The target is a YhcN/YlaJ family sporulation lipoprotein from Bacillaceae.

Target sequence: MIKRTNPEPMDIINGMDEKDEKGLISKVKETVANEDTIYDVIVVKNDKKIIVAYKVKHLQRFHMKKIEKTVTEHLEEKFPKNDFIVSSDYKIFLESVRLNELLKEKDVPEKKARKKFKEIEELQKELI

Starting antibody Fv, with VH and VL each numbered sequentially: VH: QVQLVQSGAELKKPGSSVKVSCKASGYTFTLHSMNWVKQAPGQGLEWIGRIFPFNGRTHYNQDFKDKATLTVDKSTNTAYMELSSLRSEDTAVYYCARGLPIGLDDWGQGTLVTVSS VL: DIQMTQSPSTLSASVGDRVTITCKASENIEEDVSWYQQKPGKAPKLLIYGADSLKTGVPSRFSGSGSGTDFTLTISSLQPDDFATYYCGQGMDEIFTFGQGTKVEVK

In silico complex, binder last:
Amino acid sequence: MIKRTNPEPMDIINGMDEKDEKGLISKVKETVANEDTIYDVIVVKNDKKIIVAYKVKHLQRFHMKKIEKTVTEHLEEKFPKNDFIVSSDYKIFLESVRLNELLKEKDVPEKKARKKFKEIEELQKELI
Amino acid sequence: QVQLVQSGAELKKPGSSVKVSCKASGYTFTLHSMNWVKQAPGQGLEWIGRIFPFNGRTHYNQDFKDKATLTVDKSTNTAYMELSSLRSEDTAVYYCARGLPIGLDDWGQGTLVTVSS
Amino acid sequence: DIQMTQSPSTLSASVGDRVTITCKASENIEEDVSWYQQKPGKAPKLLIYGADSLKTGVPSRFSGSGSGTDFTLTISSLQPDDFATYYCGQGMDEIFTFGQGTKVEVK
Repeated sequence: MIKRTNPEPMDIINGMDEKDEKGLISKVKETVANEDTIYDVIVVKNDKKIIVAYKVKHLQRFHMKKIEKTVTEHLEEKFPKNDFIVSSDYKIFLESVRLNELLKEKDVPEKKARKKFKEIEELQKELI
Repeated sequence: QVQLVQSGAELKKPGSSVKVSCKASGYTFTLHSMNWVKQAPGQGLEWIGRIFPFNGRTHYNQDFKDKATLTVDKSTNTAYMELSSLRSEDTAVYYCARGLPIGLDDWGQGTLVTVSS
Repeated sequence: DIQMTQSPSTLSASVGDRVTITCKASENIEEDVSWYQQKPGKAPKLLIYGADSLKTGVPSRFSGSGSGTDFTLTISSLQPDDFATYYCGQGMDEIFTFGQGTKVEVK
């Protein structure tokens, strides 16, 4: 077993990659997009952690926690090597979108991207 | 690098139908919604609906539910909008636009549909 | 459906003016507002998303603000390239909705 003394390299993939049709992020988006209650999805990844945030149909807001649980279980079943942070909260959605836009810029420092990802994780914990 | 290229202008008679195409390139076609927007002469923007190419699911503005039909051909990365039972008030420029979490970020050049007797 | 009421419908301004356009949603839409610029004969262009975030390449004289139901687009010092029609849009409720537009004209 190889011991790691440094942080793992960030592997943040936005959903804008034109050639990631069979990659992990595409498969995650496909899994979530099959939920007919969900109509807008953002996926960002940091190592094994994947944030999945989405918008929910107006009439389904009463079931947001049930939808989150169902989506989480589905994703964990299909992608057992990853840890999912699933959220229907608009603030988590917007911050994830902002991180995705940051990753499109040239020369983004890895530490800046990892910091923002962690901030989104902490925000989700506070909203639970 | 993202491009949405729409079919050319159409001149149609009342009661006929028209099918406008939007060919996408420069991104993964199946991962983003394709949206359609109407702009009548001198008027504002009116969202018609969108289609998710991955599974063909659609959302429509209620005002267009009986007017527009959205489809895709994933093998050619092309979205289509068919307008039925054309009337003079259907005269407009019709845009396709790629839907992202940030909004409608890339737009086609527009297709003028003119309906006259 | 969520309605977006935009004001004013037309605004006359000079180069260098501070321009403010407002958009009001019929219900709480958080920060889910995007702003678009359209010039005659051209497709609209996305300027701002998430109420206040500038899209890459948009000049810093453009800014957005608001949360809930009341939103504002501001051009801090109007330039000749900024004479255009501006639209707000929202997609919080599975249906995308535009405001009716604000035409910014030479005074």

All structures and effects described here are computed, and none has been confirmed by experiment.

The first step swaps VH Pro101 to Phe in CDR-H3, where the proline rests against Phe93 and Val97 on a target helix. It seems from the prediction that this swap, when placed in the starting design, is highly unfavorable to binding. The phenylalanine keeps both contacts, reaches target Asp40, Val41 and Ile42, and forms a backbone hydrogen bond to target Lys55. The added contacts do not explain the decline, but the site may suit a compact ring that also restrains the loop. The starting design remains the running best.

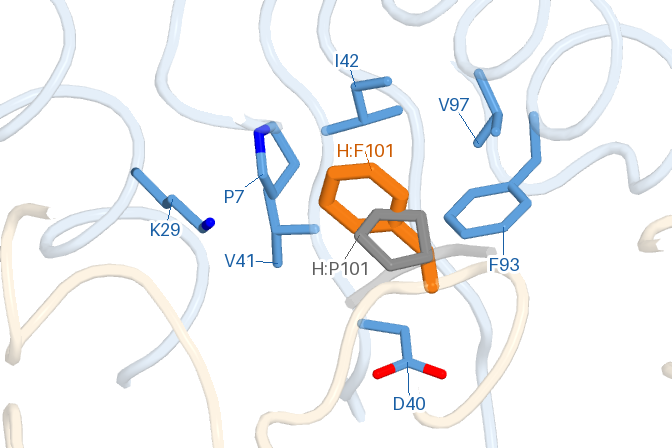
VH Pro101 to Phe near target Asp40, Ile42, Phe93 and Val97, with the old side chain gray, the new one orange and target residues blue. Each close-up shows one of several predicted models, with close polar atoms joined by dashes; the text follows the consensus of the predictions, so the two can differ.

The next step swaps the same VH Pro101 to Met, setting a flexible chain in place of the ring that meets target Phe93 and Val97. This swap, compared with the running best, is predicted to reduce affinity sharply. Methionine touches target Asp40, Lys55 and Phe93 and makes the same backbone bond to Lys55, but it leaves Val97. Two quite different hydrophobic residues thus fare poorly, which suggests that the shape or rigidity of proline matters more than hydrophobicity alone. Proline stays.

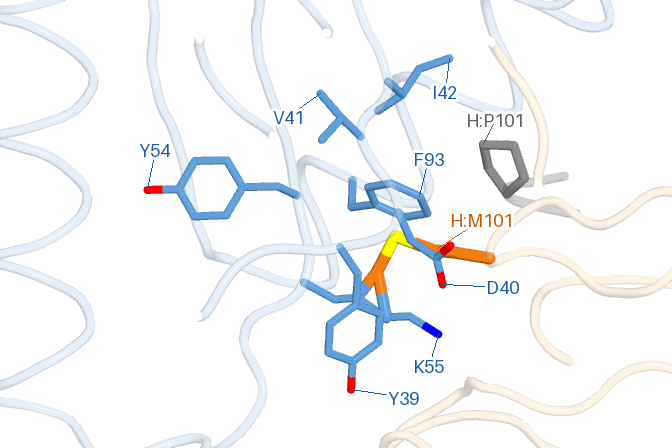
VH Pro101 to Met near target Asp40, Lys55 and Phe93.

A paired step swaps VH Asn55 to Ser in CDR-H2 and VL Glu94 to Asp in CDR-L3. The asparagine only grazes target Ala33, while the glutamate lies against target Tyr39 and Lys57. Relative to the running best, the pair probably binds worse in the model. The serine has no lasting contact, and the aspartate forms a salt bridge with Lys57 but gives up Tyr39. The shorter acid may offer too little surface to the aromatic ring, although the two effects cannot be separated. Neither swap is kept.

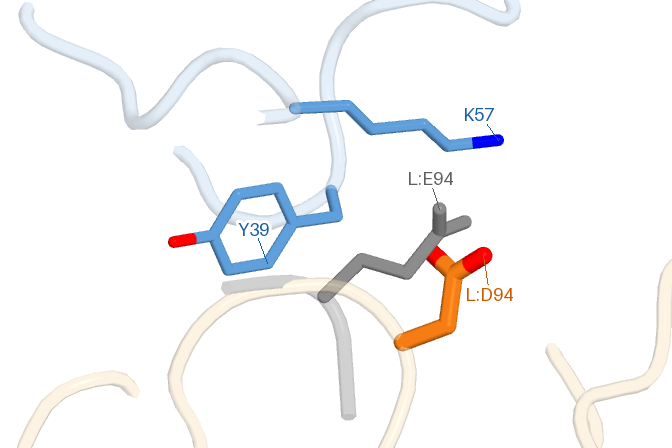
VL Glu94 to Asp near target Tyr39 and Lys57.

Another step combines VH Leu31 to Ser in CDR-H1 with VH His59 to Leu in CDR-H2. Leu31 brushes target Gly15, Asp17, Ser26 and Lys29, and His59 has no steady partner. Relative to the running best, the pair does not appreciably alter the predicted association. Ser31 makes a backbone hydrogen bond to target Lys29, and Leu59 remains unengaged. Both positions appear peripheral enough to accept a change in polarity, and the running best stands.

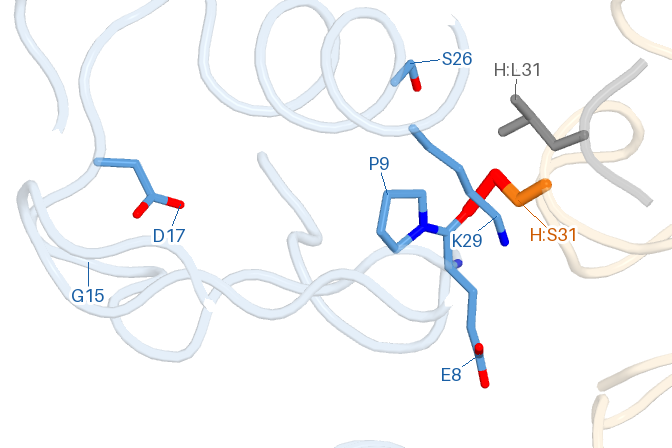
VH Leu31 to Ser near target Gly15, Asp17, Ser26 and Lys29.

VH His59 to Leu is then tried alone, again replacing a residue with no regular hold on the target. According to the structural model, this swap leaves binding essentially unaffected. The leucine finds no partner, though VH Phe52 and Phe54 settle against target Ala33 and VH Leu31 against target Lys29. Its neutrality suggests that the serine in the preceding pair is also close to neutral. Histidine is retained.

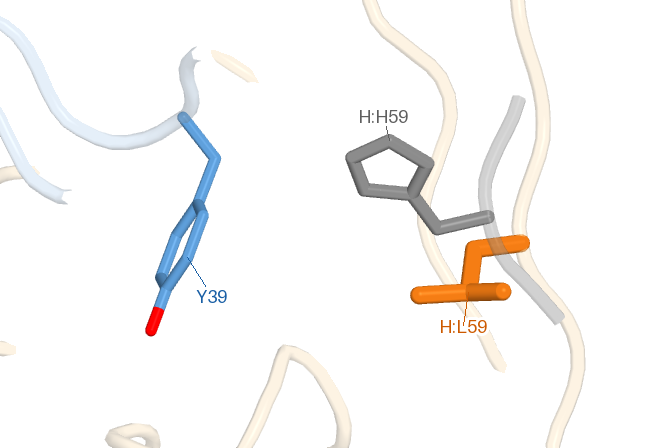
VH His59 to Leu near target Tyr39.

In CDR-L1, a step swaps VL Asp32 to Thr. The aspartate forms a salt bridge with target Lys55 and lies against target Tyr90. Owing to this swap, the modelled complex weakens considerably. Threonine still meets Tyr90 but cannot pair with the lysine's charge, and VL Glu94 loses target Tyr39. The missing salt bridge may contribute, as may the awkward fit of a branched side chain. The swap is discarded.

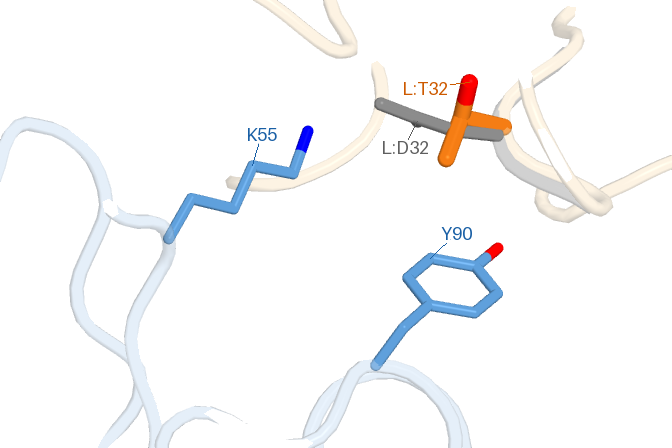
VL Asp32 to Thr near target Lys55 and Tyr90.

The following step joins VL Asp32 to Ser with VH Tyr27 to Arg in CDR-H1. It removes the same partner of target Lys55 and Tyr90, along with a tyrosine that has no stable contact. It seems that the pair, when placed in the running best, is inconsequential for predicted binding. Serine keeps Tyr90 without the salt bridge, and Arg27 skims target Glu18 and Glu21. Elsewhere, VH Arg57 gains hydrogen bonds to the backbone of target Ala33 and Asn34. The salt bridge is therefore dispensable in this setting, perhaps because serine fits better than threonine or because the VH changes compensate. Neither swap is carried forward.

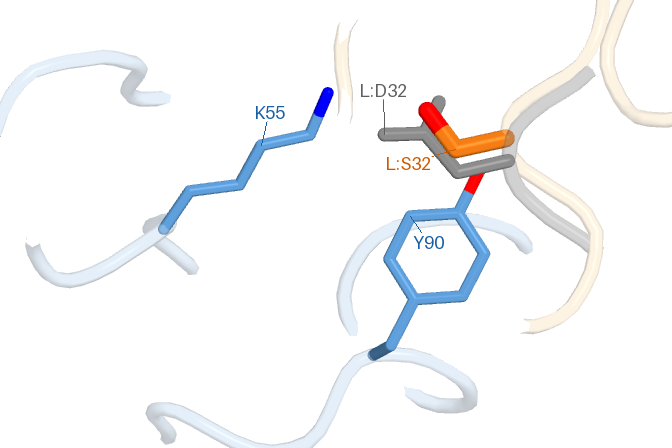
VL Asp32 to Ser near target Lys55 and Tyr90.

In CDR-L2, a step swaps VL Ser53 to Arg, replacing a residue that hydrogen bonds to target Arg98. This swap, compared with the running best, is predicted to reduce affinity. The new arginine lies against Arg98, bringing two positive charges together, and the binder shifts on the target. Losing the hydrogen bond and adding repulsion probably outweigh a new salt bridge between VL Lys55 and target Glu101. Serine stays.

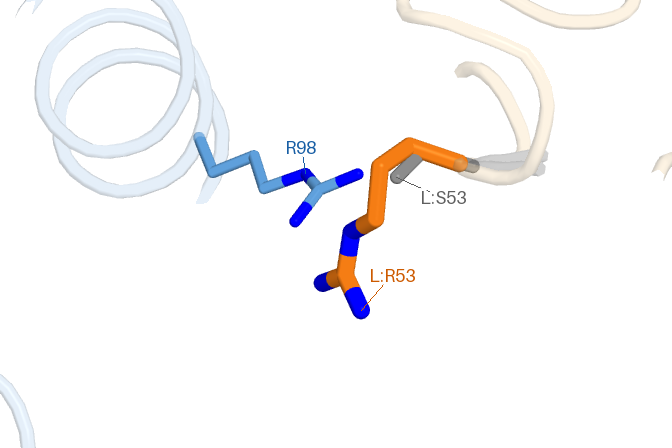
VL Ser53 to Arg near target Arg98.

The next step swaps VH Arg57 to Lys in CDR-H2, where the arginine leans on target Asp36. Relative to the running best, the modelled variant probably binds about the same. Lysine forms a hydrogen bond to the backbone of Asp36, so either long, basic residue appears adequate beside this target loop. The running best is unchanged.

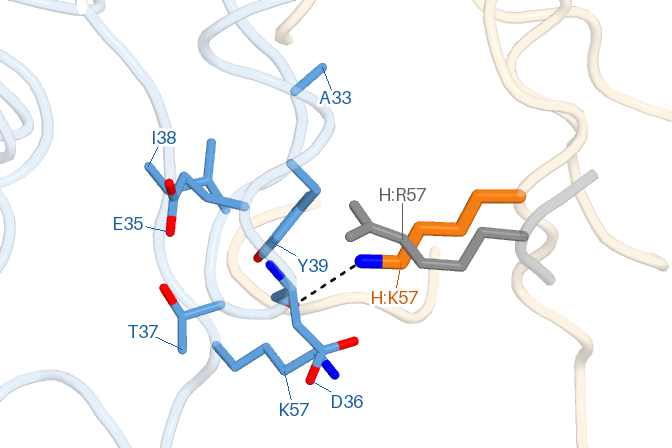
VH Arg57 to Lys near target Ala33, Glu35 and Asp36.

A further step pairs VH Asp105 to Glu in CDR-H3 with VL Met92 to Leu in CDR-L3. Asp105 has no consistent contact, while Met92 sits against target Tyr90 and makes a backbone hydrogen bond to target Tyr39. Relative to the running best, the pair strengthens the predicted association. Leu92 preserves both interactions, and Glu105 just reaches target Lys104. A longer acid may approach the lysine more easily, and leucine may present a less mobile surface to Tyr90, but neither swap can be credited alone. Both enter the running best.

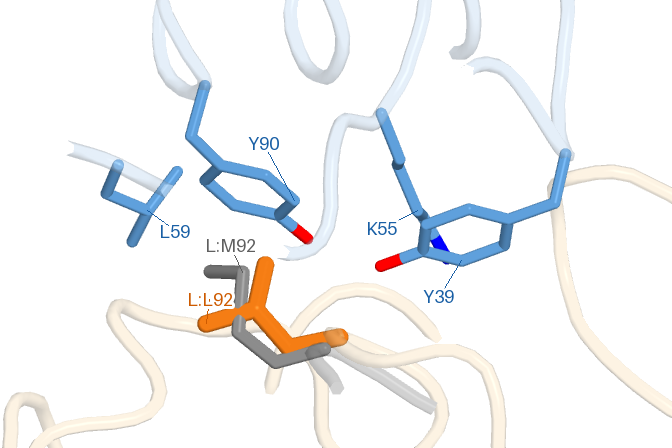
VL Met92 to Leu near target Tyr39, Lys55, Leu59 and Tyr90.

On this new background, a step swaps VL Ser53 to Ala, removing the hydroxyl from the residue that bonds to target Arg98. According to the structural model, the swap greatly decreases binding. Alanine has no steady contact, and VH Phe52 and His59 lose the contacts they have with target Tyr39 in the running best. Both alanine and arginine forfeit the hydrogen bond to Arg98, which points to a need for a small polar partner here. Ser53 is retained.

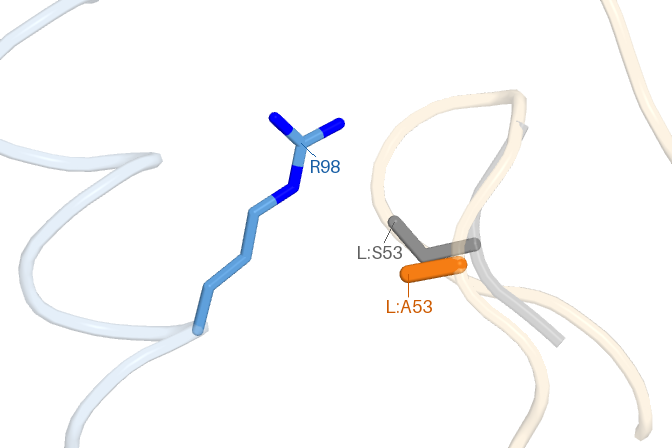
VL Ser53 to Ala near target Arg98.

Also in CDR-L2, a step swaps VL Gly50 to Glu, at a position in faint contact with target Leu94 and Arg98. Owing to this swap, the complex is expected to weaken markedly. The glutamate gains a salt bridge with target Lys55, a hydrogen bond to target Tyr90 and contact with Leu94. However, the binder moves, separating VH Pro101 from target Val97 and VH Phe52 and His59 from target Tyr39. Glycine probably permits a close approach that the larger residue obstructs, and it stays.

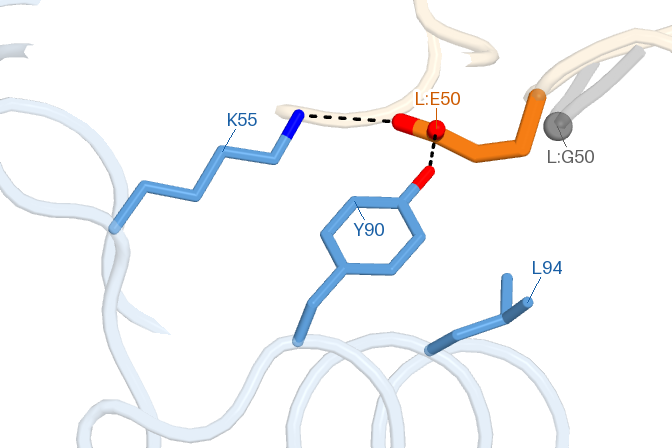
VL Gly50 to Glu near target Lys55, Tyr90 and Leu94.

In CDR-H1, a step swaps VH Thr28 to Val. The threonine hydrogen bonds to the backbone of target Glu18 and touches target Glu21. It seems that this swap, when placed in the running best, is favorable to predicted binding. Valine bonds to Glu18 backbone to backbone and rests against both target Lys19 and Glu21. The hydroxyl appears unnecessary, and a methyl in its place may better suit the aliphatic portions of these charged side chains. Val28 joins the running best.

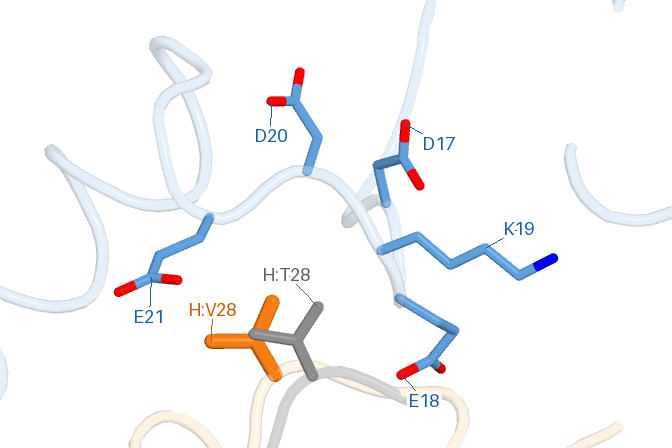
VH Thr28 to Val near target Glu18, Lys19 and Glu21.

The next step combines VH Gly26 to Glu in CDR-H1 with VL Asp93 to Asn in CDR-L3. The glycine lightly touches target Glu18 and Lys19, and the aspartate grazes target Tyr39. The pair, compared with the running best, is predicted to preserve affinity. Glu26 only skims Lys19, whereas Asn93 forms a backbone hydrogen bond to Tyr39, meets target His58 and bonds to target Arg61. These gains may be offset by losses that include the bonds of VH Val28 and VH Arg98 to target Glu18. Neither swap is adopted.

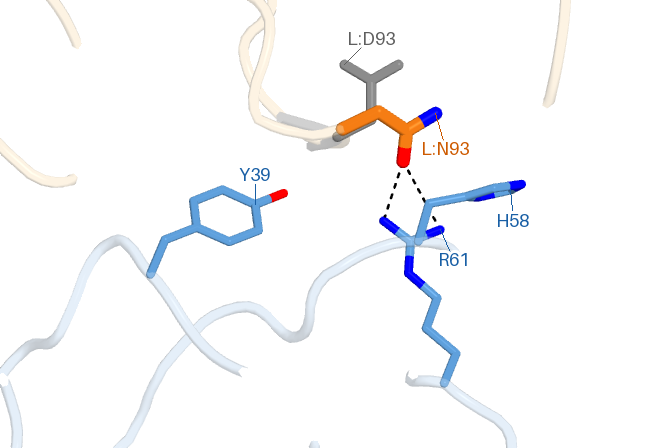
VL Asp93 to Asn near target Tyr39, His58 and Arg61.

A single swap, VH Gly26 to Ala, revisits the position at the fringe of target Glu18 and Lys19. Relative to the running best, this variant probably binds the same, by prediction. Alanine makes only glancing contact with Lys19, and a methyl this far out appears to have little to engage. Glycine remains.

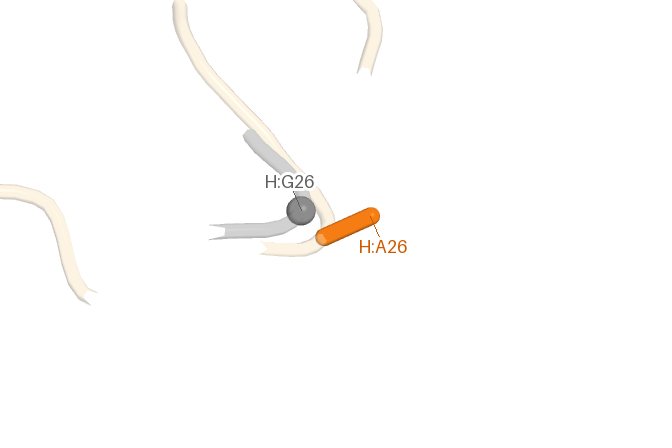
VH Gly26 to Ala, with no target residue close enough to be drawn.

Within CDR-H3, a step swaps VH Gly99 to Pro, replacing a residue that has no sustained contact with the target. Relative to the running best, the swap strengthens the computed association. Proline has no direct partner either, but neighboring VH Leu100 now meets target Val97 and Glu101, and VH Phe52 meets target Ala33. Some other contacts lapse, including the backbone bond of VH Leu31 to target Lys29. The benefit is plausibly indirect, with proline holding the loop in a shape that suits the target helix. Pro99 is carried forward.

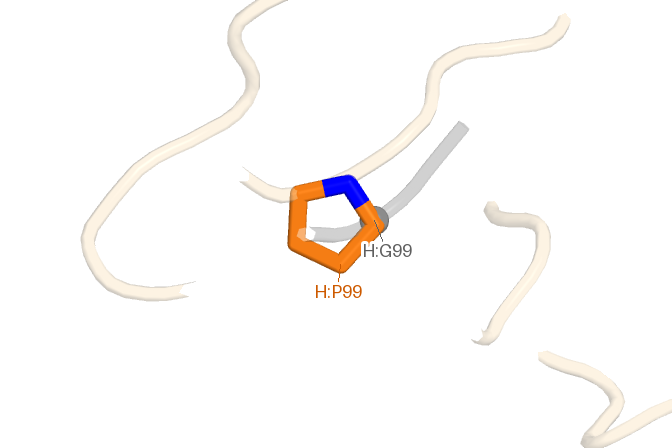
VH Gly99 to Pro, with no target residue close enough to be drawn.

Another step pairs VH Pro101 to Glu with VL Asp93 to Met. In the running best, Pro101 lies against target Asp40, Phe93 and Val97, while Asp93 bonds to target His58 and, through the backbone, to target Tyr39. According to the structural model, the pair decreases binding substantially. Glu101 meets target Met16 and Phe93, forms a salt bridge with target Lys29 and makes a backbone bond to target Lys55, but it leaves Asp40 and Val97. Met93 loses both hydrogen bonds and scarcely reaches Tyr39. Either swap could be responsible, although the result agrees with the earlier replacements of Pro101. Both are discarded.

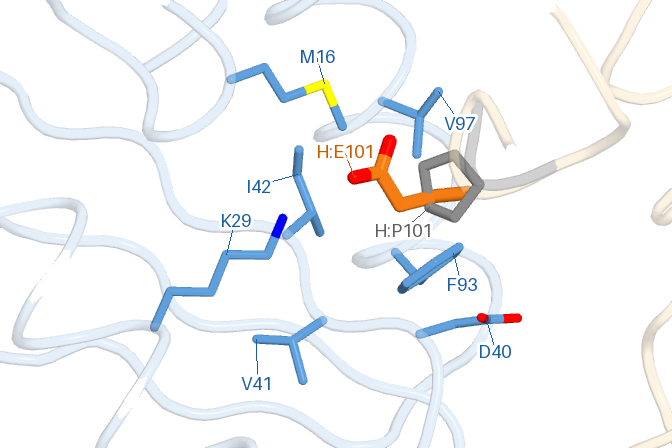
VH Pro101 to Glu near target Met16, Lys29, Phe93 and Val97.

The best design overall carries VH Thr28 to Val, VH Gly99 to Pro, VH Asp105 to Glu and VL Met92 to Leu. It is predicted to bind far better than the starting design, and its interface is modelled with confidence.

Final sequence: VH: QVQLVQSGAELKKPGSSVKVSCKASGYVFTLHSMNWVKQAPGQGLEWIGRIFPFNGRTHYNQDFKDKATLTVDKSTNTAYMELSSLRSEDTAVYYCARPLPIGLEDWGQGTLVTVSS VL: DIQMTQSPSTLSASVGDRVTITCKASENIEEDVSWYQQKPGKAPKLLIYGADSLKTGVPSRFSGSGSGTDFTLTISSLQPDDFATYYCGQGLDEIFTFGQGTKVEVK

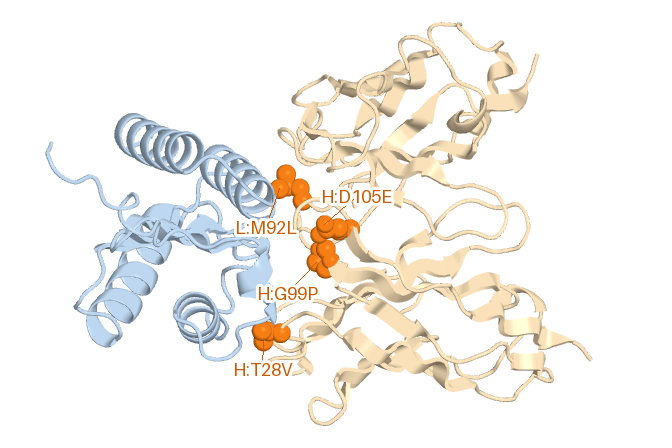
The whole final complex, with the target pale blue, the binder pale orange and side chains that differ from the start as orange spheres.

The predictions favor a restrained, nonpolar CDR-H3 against target Phe93, Leu94 and Val97, with prolines at VH 99 and 101 and with VH Leu100 and Ile102 supplying further surface. Beside it, they favor no side chain at VL 50 and a small hydroxyl at VL 53 for target Arg98, which also pairs with VL Asp52. Valine at VH 28 suits target Glu18, Lys19 and Glu21. Leucine at VL 92 against target Tyr90 and glutamate at VH 105 near target Lys104 are supported only as a pair. With less certainty, acids are worth keeping at VL 32 for target Lys55 and at VL 94, where glutamate spans target Tyr39 and Lys57. VH 26, 31, 57 and 59 tolerate the alternatives tried.

The predictions disfavor replacing VH Pro101, putting threonine at VL 32, crowding VL 50, and facing target Arg98 with either alanine or another arginine at VL 53. On this target, a new salt bridge or a larger side chain appears to be of little value if it disturbs the fit of the loops.